# Designing a minibinder against partner of bursicon

The target was partner of bursicon, from Pancrustacea, possibly a single domain of the protein: MKKRDTNKTFRTHSLSSEEYDTEDGRMLRRCEELIPVNKCEGTCFSQVQPSVATVSGFLKECNCCRESQLQERSVVLSKCFDPDGIPLKGEDGRMQLDIKEPTDCKCFKCNEIL

The starting design was a minibinder of 92 residues: GQLPESIDVKIKLKGSEEELEEKEEELEELKEKIEELIENGELSKEEIIKLLQEFGFKAKLIVSKVLGPLQEYTIKIERNDDGEITMTIKIN

A model of the two together, with the target as the first chain:
């Protein structure tokens, strides 16, 4: 079933955020929501093989699964609470955020900077 | 591992053309200071609040736990036709 250099995504995660009053630094509300998001998962090809072409006598290859393309997406957190944990209603009961998530994942050599 | 945090700040200013021109210069100074903190690895929610207080700007500040390490930032200052300047800071 699995292919080498294949990435899998698809998870639902709890996203949470806190809004602060910038004049005194106190938290105004905390919001949360379960959001389906993409993430990079999978296996990448790695091997160590004998080689006369290297000083160590081995040729090493290591690849890591990382995002190759991102997108921004707008989401709404619909569960908002005041600092005492009391649910908020109306406009204060929802929060719109922009998040970045991967749209494509690839295997890169480990330690490669994107 | 732990989820990275993101910081979102939005500042809206209204005024006359002359007032907005002066405020725009102050926002550019704020932008430079924020960029310096980011480059030095010293940025935090507390430092952002401190800078906003020093400049006298009120802002909407949201700190979120997000999925995956996103290590970039965007700082935009936009002037519109309604006598308004908006500064948006997003740090992941």
């Amino acid at each position: 079933m699995k292919k080498r250099d294949t990435n899998k995504t698809f998870r639902t995660h709890s996203l949470s955020s806190e809004e602060y009053d910038t004049e005194d630094g106190r938290m105004l509300r905390r919001c949360e929501e379960l959001i389906p998001v993409n993430k990079c998962e999978g296996t990448c090809f790695s091997q160590v093989q004998p080689s006369v072409a290297t000083v160590s006598g081995f040729l090493k290859e290591c690849n890591c699964c990382r995002e190759s393309q991102l997108q921004e997406r707008s989401v709404v957190l619909s569960k908002c609470f005041d600092p005492d944990g009391i649910p908020l209603k109306g406009e204060d009961g929802r929060m719109q955020l922009d998040i970045k998530e991967p749209t494509d994942c690839k295997c890169f050599k480990c330690n490669e900077i994107l | 591992g732990q989820l990275p945090e993101s910081i979102d700040v939005k500042i809206k200013l209204k005024g006359s053309e002359e007032e907005l021109e002066e405020k725009e210069e102050e926002l550019e100074e704020l932008k430079e200071k924020i960029e310096e903190l980011i480059e030095n690895g010293e940025l935090s929610k507390e430092e952002i609040i401190k800078l906003l207080q020093e400049f006298g700007f009120k802002a909407k500040l949201i700190v979120s736990k997000v999925l995956g390490p996103l290590q970039e930032y965007t700082i935009k200052i936009e002037r519109n036709d309604d006598g308004e300047i908006t500064m948006t800071i997003k740090i992941n």

The site centered on a target strand running from His13 to Asp21 and the loop just after it, with Val37, Met95, Leu97 and Lys100 nearby. The binder laid its second strand alongside, its Leu61, Val63 and Lys65 making backbone hydrogen bonds with target Tyr20, Glu18 and Ser16, respectively. The binder's second helix met target Tyr20, Thr22 and Glu23, while a loop at the far end of the paired strand reached target His13, Val37 and Lys100.

All structures and binding effects here were model predictions, and experiments might show otherwise. Each candidate was made from the best design so far, the incumbent, and compared with it.

## The binder's tail and the paired strand

The first candidate, N92D, changed the binder's C-terminal Asn92, which only grazed target Lys100. The change left an equally good predicted binder, and the starting design remained the incumbent. Asp92 formed a salt bridge with Lys100, but an ion pair at a chain end may gain little when both charges are already well solvated by water.

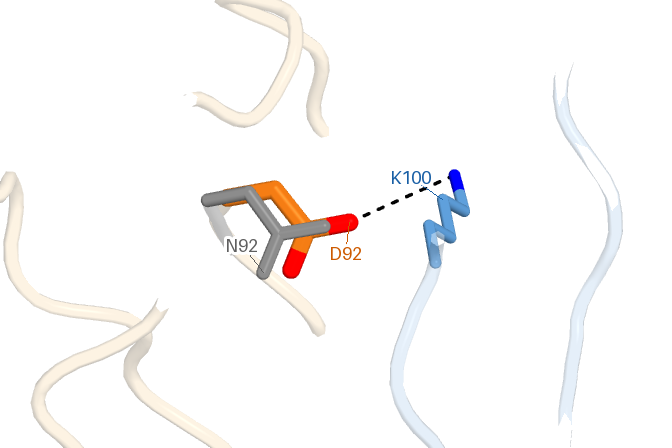
N92D beside target Lys100, with the old side chain in gray, the new one in orange and target residues in blue. Here and below, any dashes link polar atoms that lie close in one sampled model; only those that persist from model to model count as bonds in the text.

I62R changed a residue in the binder's paired strand, where Ile62 rested against target Glu19, Met95 and Leu97. Applied to the incumbent, it was predicted to favor binding, and it was carried forward. Arg62 still lay against Glu19 and Met95, though no longer Leu97, and added a salt bridge to Glu19 and a hydrogen bond to the backbone of target Gln96. Nearby, binder Ala59 gained a backbone-to-backbone hydrogen bond with target Thr22, Ser64 a hydrogen bond to target Ser17, and Lys60 a contact with target Leu28, while Leu61 lost touch with Thr22. Arginine probably suited this mixed surface because its hydrocarbon stem can pack while its charged tip reaches polar partners, apparently outweighing the proximity of the like-charged target Arg29.

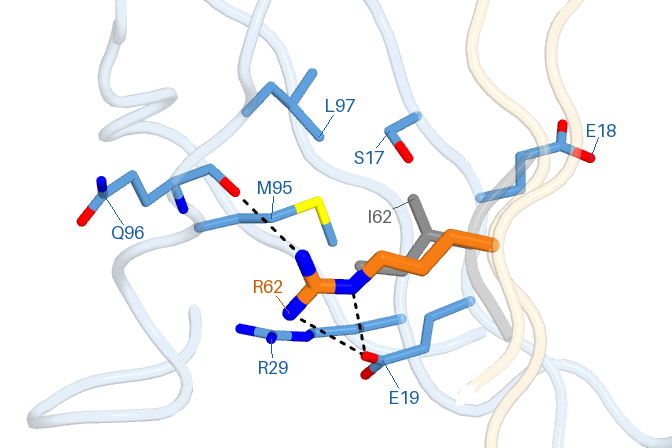
I62R among target Glu19, Arg29, Met95, Gln96 and Leu97.

## The N-terminus and the loop after the strand

Q2N + L70K altered two binder loop residues, Gln2 and Leu70, neither of which held a steady contact with the target in the incumbent. With both changes, the complex was predicted to be more tightly bound, and this candidate became the incumbent. Asn2 and Lys70 made no steady contacts either, so the contacts did not explain the gain, and neither change could be credited alone.

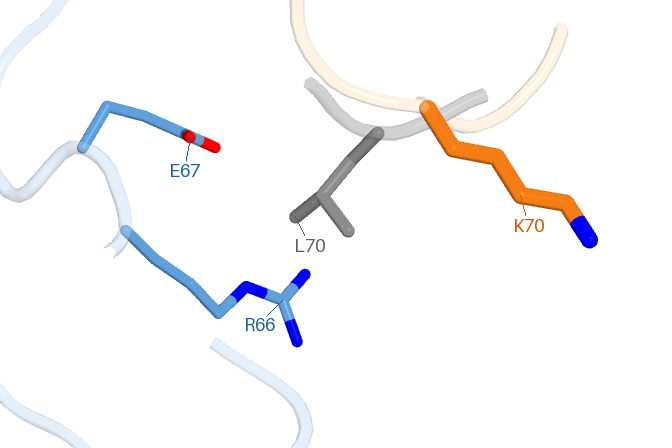
L70K with target Arg66 and Glu67.

L67P changed the loop just beyond the paired strand, where binder Leu67 lay against target His13 and Val37. The modelled change seemed to help binding, and it was kept. Pro67 retained Val37 and exchanged His13 for target Leu15, while binder Val66 also came against Leu15 and binder Leu3 took up His13. Proline restricts the backbone and offers a compact nonpolar ring, so it may have settled the loop onto this hydrophobic patch.

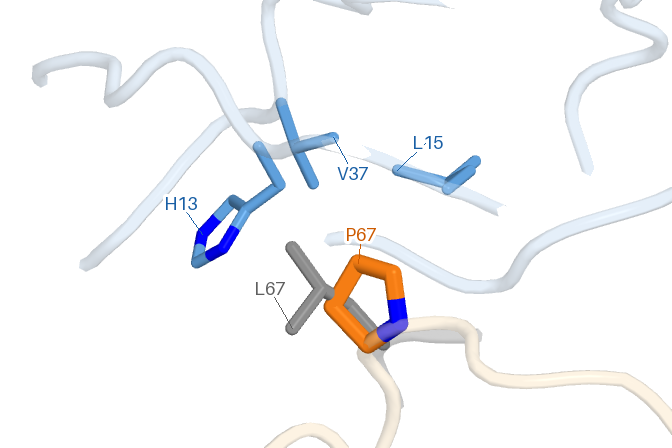
L67P with target His13, Leu15 and Val37.

## Around the target's Glu19 and Glu23

K58N + R62K changed two basic binder residues. Lys58 lay against target Glu23 and formed a salt bridge with it. Arg62, in this incumbent, packed against target Glu19, Met95 and Leu97, with its salt bridge to Glu19 and hydrogen bond to Gln96 intact. The pair left a binder of about the same predicted strength and was not adopted. Asn58 still touched Glu23, and Lys62 kept Glu19, Met95 and the Gln96 hydrogen bond. Both salt bridges disappeared, as did the Leu97 contact and the packing of binder Leu61 on target Tyr20. This suggested that neither salt bridge was indispensable, and that a long, positive hydrogen-bond donor might suffice at position 62, although lysine was not tried alone.

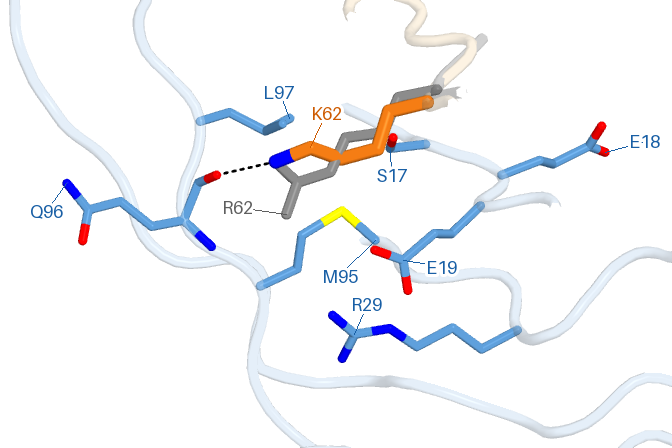
R62K among target Glu19, Arg29, Met95, Gln96 and Leu97.

R62E reversed the charge of binder Arg62, with its ties to target Glu19, Met95, Gln96 and Leu97. Applied to the incumbent, it disfavored binding in the prediction and was dropped. Glu62 touched only Glu19, now a like charge. Binder Ala59 lost its backbone pairing with target Thr22, Ile49 lost Thr22 and Lys60 lost Glu19, although Leu61 regained Thr22. Repulsion was a likely cause, together with glutamate's inability to donate the hydrogen bond to Gln96 that arginine and lysine had both supplied.

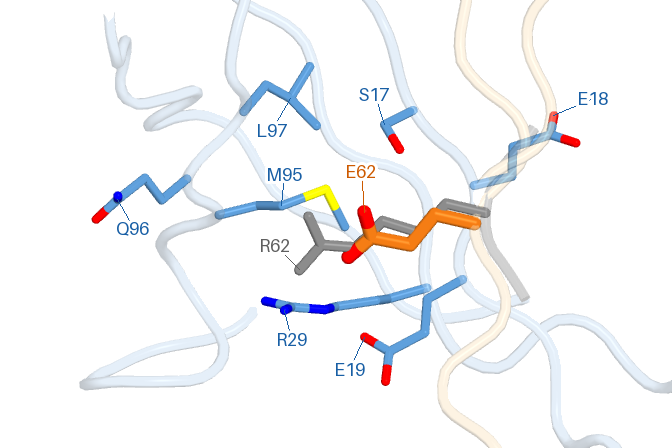
R62E among target Glu19, Arg29, Met95, Gln96 and Leu97.

K60L changed the paired strand at binder Lys60, which rested against target Glu19 and Leu28. With it, the modelled complex seemed just as tightly bound, and the incumbent stood. Leu60 merely brushed target Glu19 through Thr22, along with Leu28. Since neither the loss of charge nor the looser packing carried a clear cost, this side chain probably contributed little.

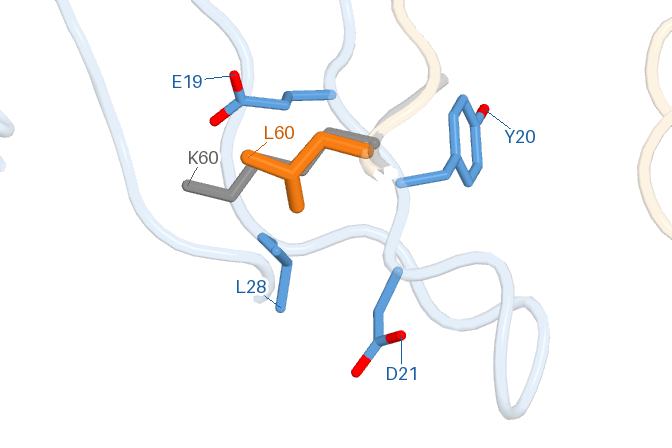
K60L with target Glu19, Tyr20, Asp21 and Leu28.

## The paired strand and the outlying positions

S6L + G68S combined changes at binder Ser6, in the first strand and without a steady target contact, and Gly68, a loop residue that grazed target Lys100. The pair seemed binding-neutral in the prediction and was set aside. Neither Leu6 nor Ser68 engaged the target steadily, so the interface apparently gained nothing and lost only a marginal touch.

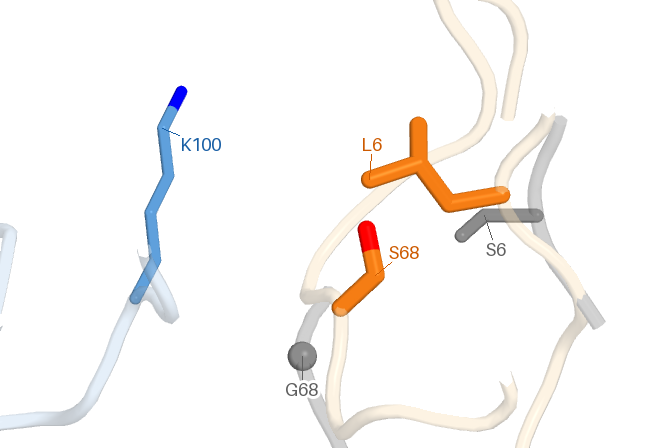
G68S and S6L, with target Lys100.

K14E + L60's neighbors aside, the next pairing was K14E + K60L. Binder Lys14, in the first strand, had no steady target contact, while Lys60 lay against target Glu19 and Leu28. The changes left an equally good computed binder and were not kept. Glu14 made no steady contact, and Leu60 packed against Glu19 alone. A charge reversal off the interface was evidently tolerated, and Leu28 again looked dispensable as a partner.

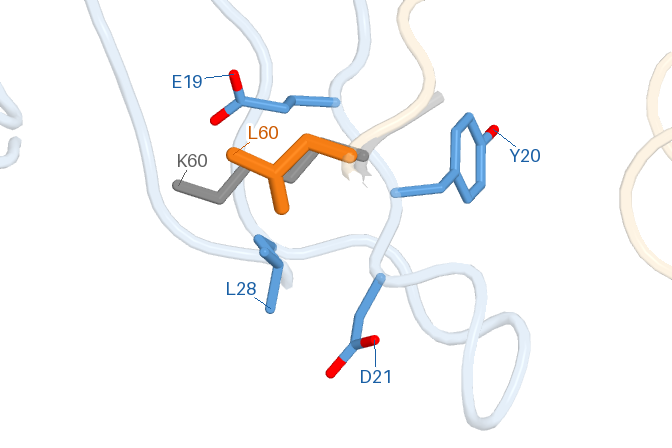
K60L, from the candidate with K14E, beside target Glu19, Tyr20, Asp21 and Leu28.

K60L + G68S again replaced binder Lys60, on target Glu19 and Leu28, and Gly68, at the fringe of target Lys100. Applied to the incumbent, the combination was predicted to be binding-neutral and went no further. Leu60 only skimmed the target strand and Leu28, and Ser68 had no steady partner. Nothing suggested that the two changes reinforced each other.

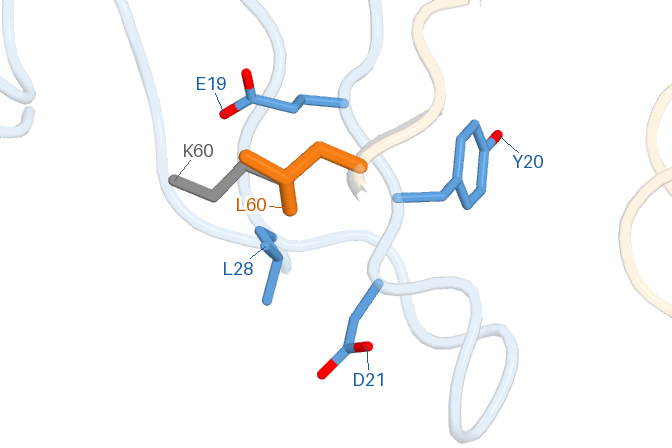
K60L, from the candidate with G68S, beside target Glu19, Tyr20, Asp21 and Leu28.

V66M + N80E changed binder Val66, a loop residue nestled against target Leu15 and Ile99, and Asn80, a third-strand residue with no steady target contact. With these, the predicted complex seemed about as tightly bound as before, so the incumbent stayed. The longer Met66 kept both partners and also reached target Leu97, Glu80 made no steady contact, and binder Leu61 lost its packing on target Tyr20. The patch seemed to accommodate a larger nonpolar side chain without rewarding it, perhaps because flexible methionine pays more to be held still.

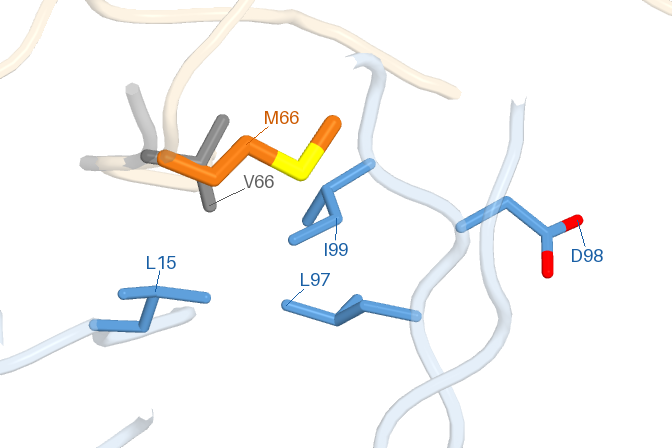
V66M with target Leu15, Leu97, Asp98 and Ile99.

G1S added a side chain to binder Gly1, which had no steady target contact. The computed effect on binding seemed neutral, and the change was not retained. Ser1 just brushed target His13, probably too fleeting a contact to matter at a chain end.

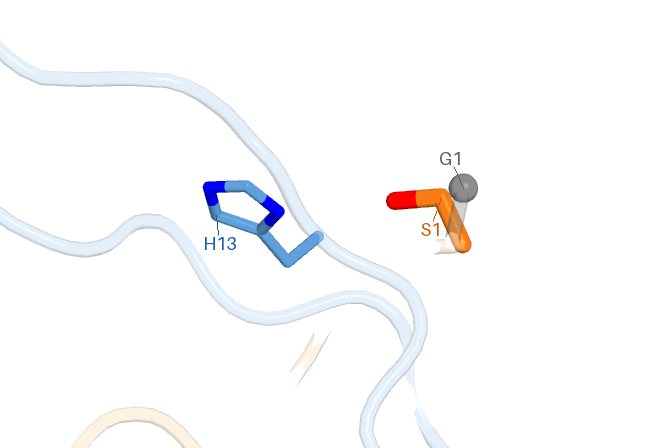
G1S beside target His13.

G68S was then tried alone, at the binder glycine that grazed target Lys100. It left the binder's predicted strength about the same and was not adopted. Ser68 lost that faint contact, as it had in both combinations. The loop apparently needed neither the contact nor the special backbone freedom of glycine.

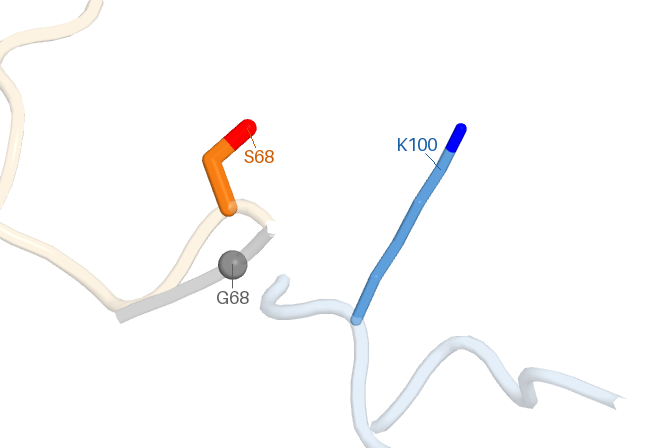
G68S with target Lys100.

N80E alone changed binder Asn80, which lay clear of the target. Applied to the incumbent, it was binding-neutral in the model and was set aside. Glu80 also lay clear, presumably too distant for its charge to count. This made it unlikely that N80E had masked a benefit from V66M.

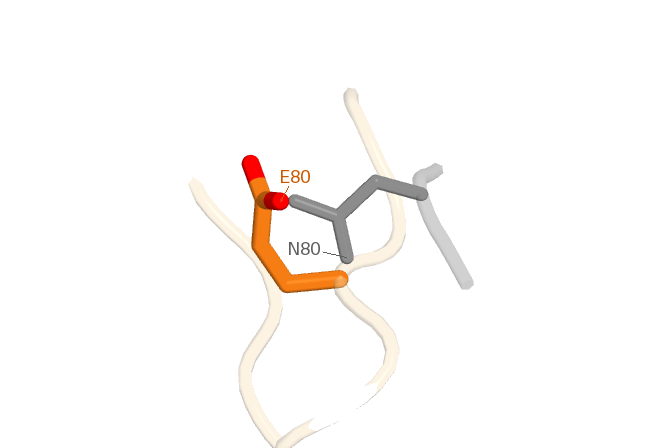
N80E, with no target residue close enough to be drawn.

## The two ends of the paired strand

L52I changed the binder's second helix, where Leu52 pressed against target Thr22. With it, the complex was predicted to be just as tightly bound, and the incumbent was retained. Ile52 kept the Thr22 contact, while binder Leu61 lost its packing on target Tyr20. Either isomer seemed able to provide a nonpolar surface for the threonine.

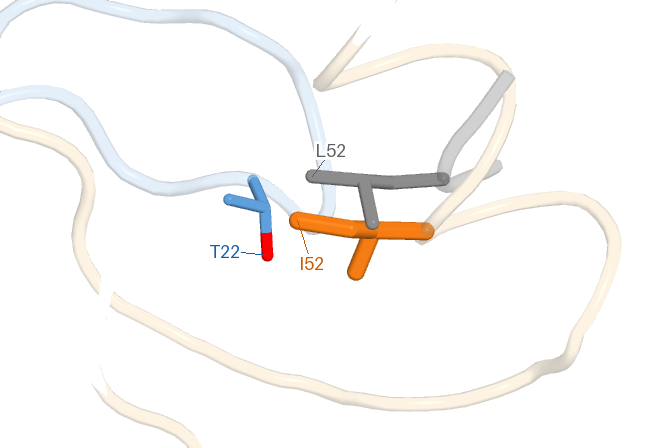
L52I against target Thr22.

P69L replaced the binder's loop residue Pro69, which lay against target Lys100. The modelled change seemed to make no difference to binding and was not kept. Leu69 packed against target Leu70 instead, plausibly trading one peripheral contact for another of similar worth.

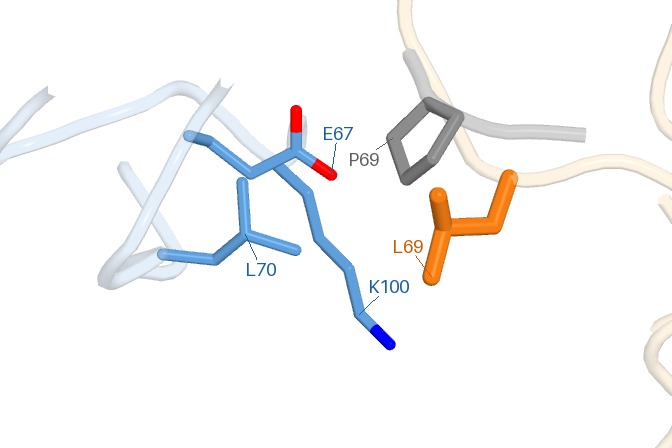
P69L with target Glu67, Leu70 and Lys100.

L61A shortened binder Leu61, which both packed against target Tyr20 and paired with its backbone. It left an equally good binder by prediction, and the incumbent remained. Ala61 lost the packing but kept the backbone hydrogen bond, and binder Lys45 gained a hydrogen bond to Tyr20. That bond may have compensated, but other candidates had lost the same packing without clear cost, suggesting that the leucine side chain mattered little here.

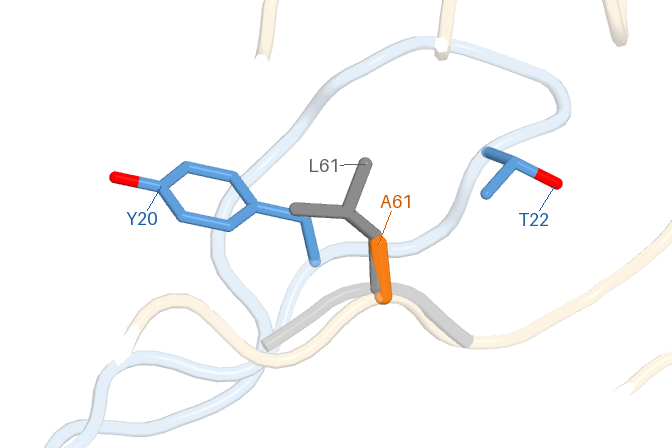
L61A with target Tyr20 and Thr22.

## The interface as a whole

The best design carried Q2N + I62R + L67P + L70K. It was predicted to bind far better than the starting design, with a confidently modelled interface.

Its sequence was: GNLPESIDVKIKLKGSEEELEEKEEELEELKEKIEELIENGELSKEEIIKLLQEFGFKAKLRVSKVPGPKQEYTIKIERNDDGEITMTIKIN

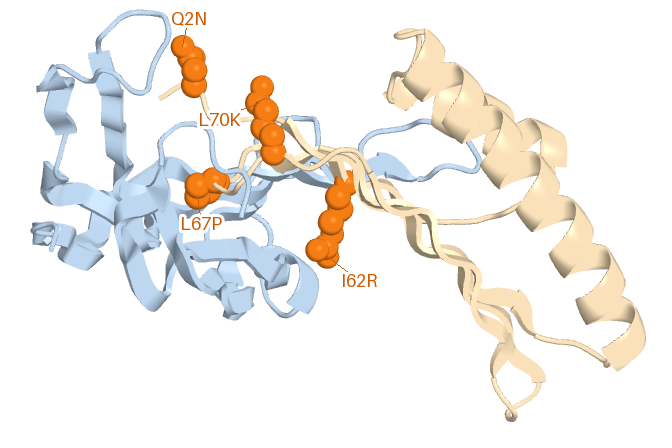
The final complex, with the target in pale blue, the binder in pale orange and the side chains that differ from the start as orange spheres.

The predictions favored a binder that paired with the target's strand through the backbones of positions 59, 61, 63 and 65, facing target Thr22, Tyr20, Glu18 and Ser16. That pairing was never deliberately removed, so its importance was inferred from the structures. At binder position 62, they favored a long, positive side chain able to lie against target Glu19 and Met95 and donate a hydrogen bond to the Gln96 backbone, with arginine the best-supported choice. Glutamate there was the clearest thing to avoid.

Toward target Leu15, Val37 and Ile99, they favored nonpolar residues: proline over leucine at binder position 67, and valine or methionine at 66. At the other end, leucine or isoleucine at 52 served equally against target Thr22. Asn2 and Lys70 were favored as a pair, for reasons the contacts did not reveal. Binder positions 60, 61, 68 and 69 tolerated the replacements tried, and new contacts from the chain ends brought no predicted gain.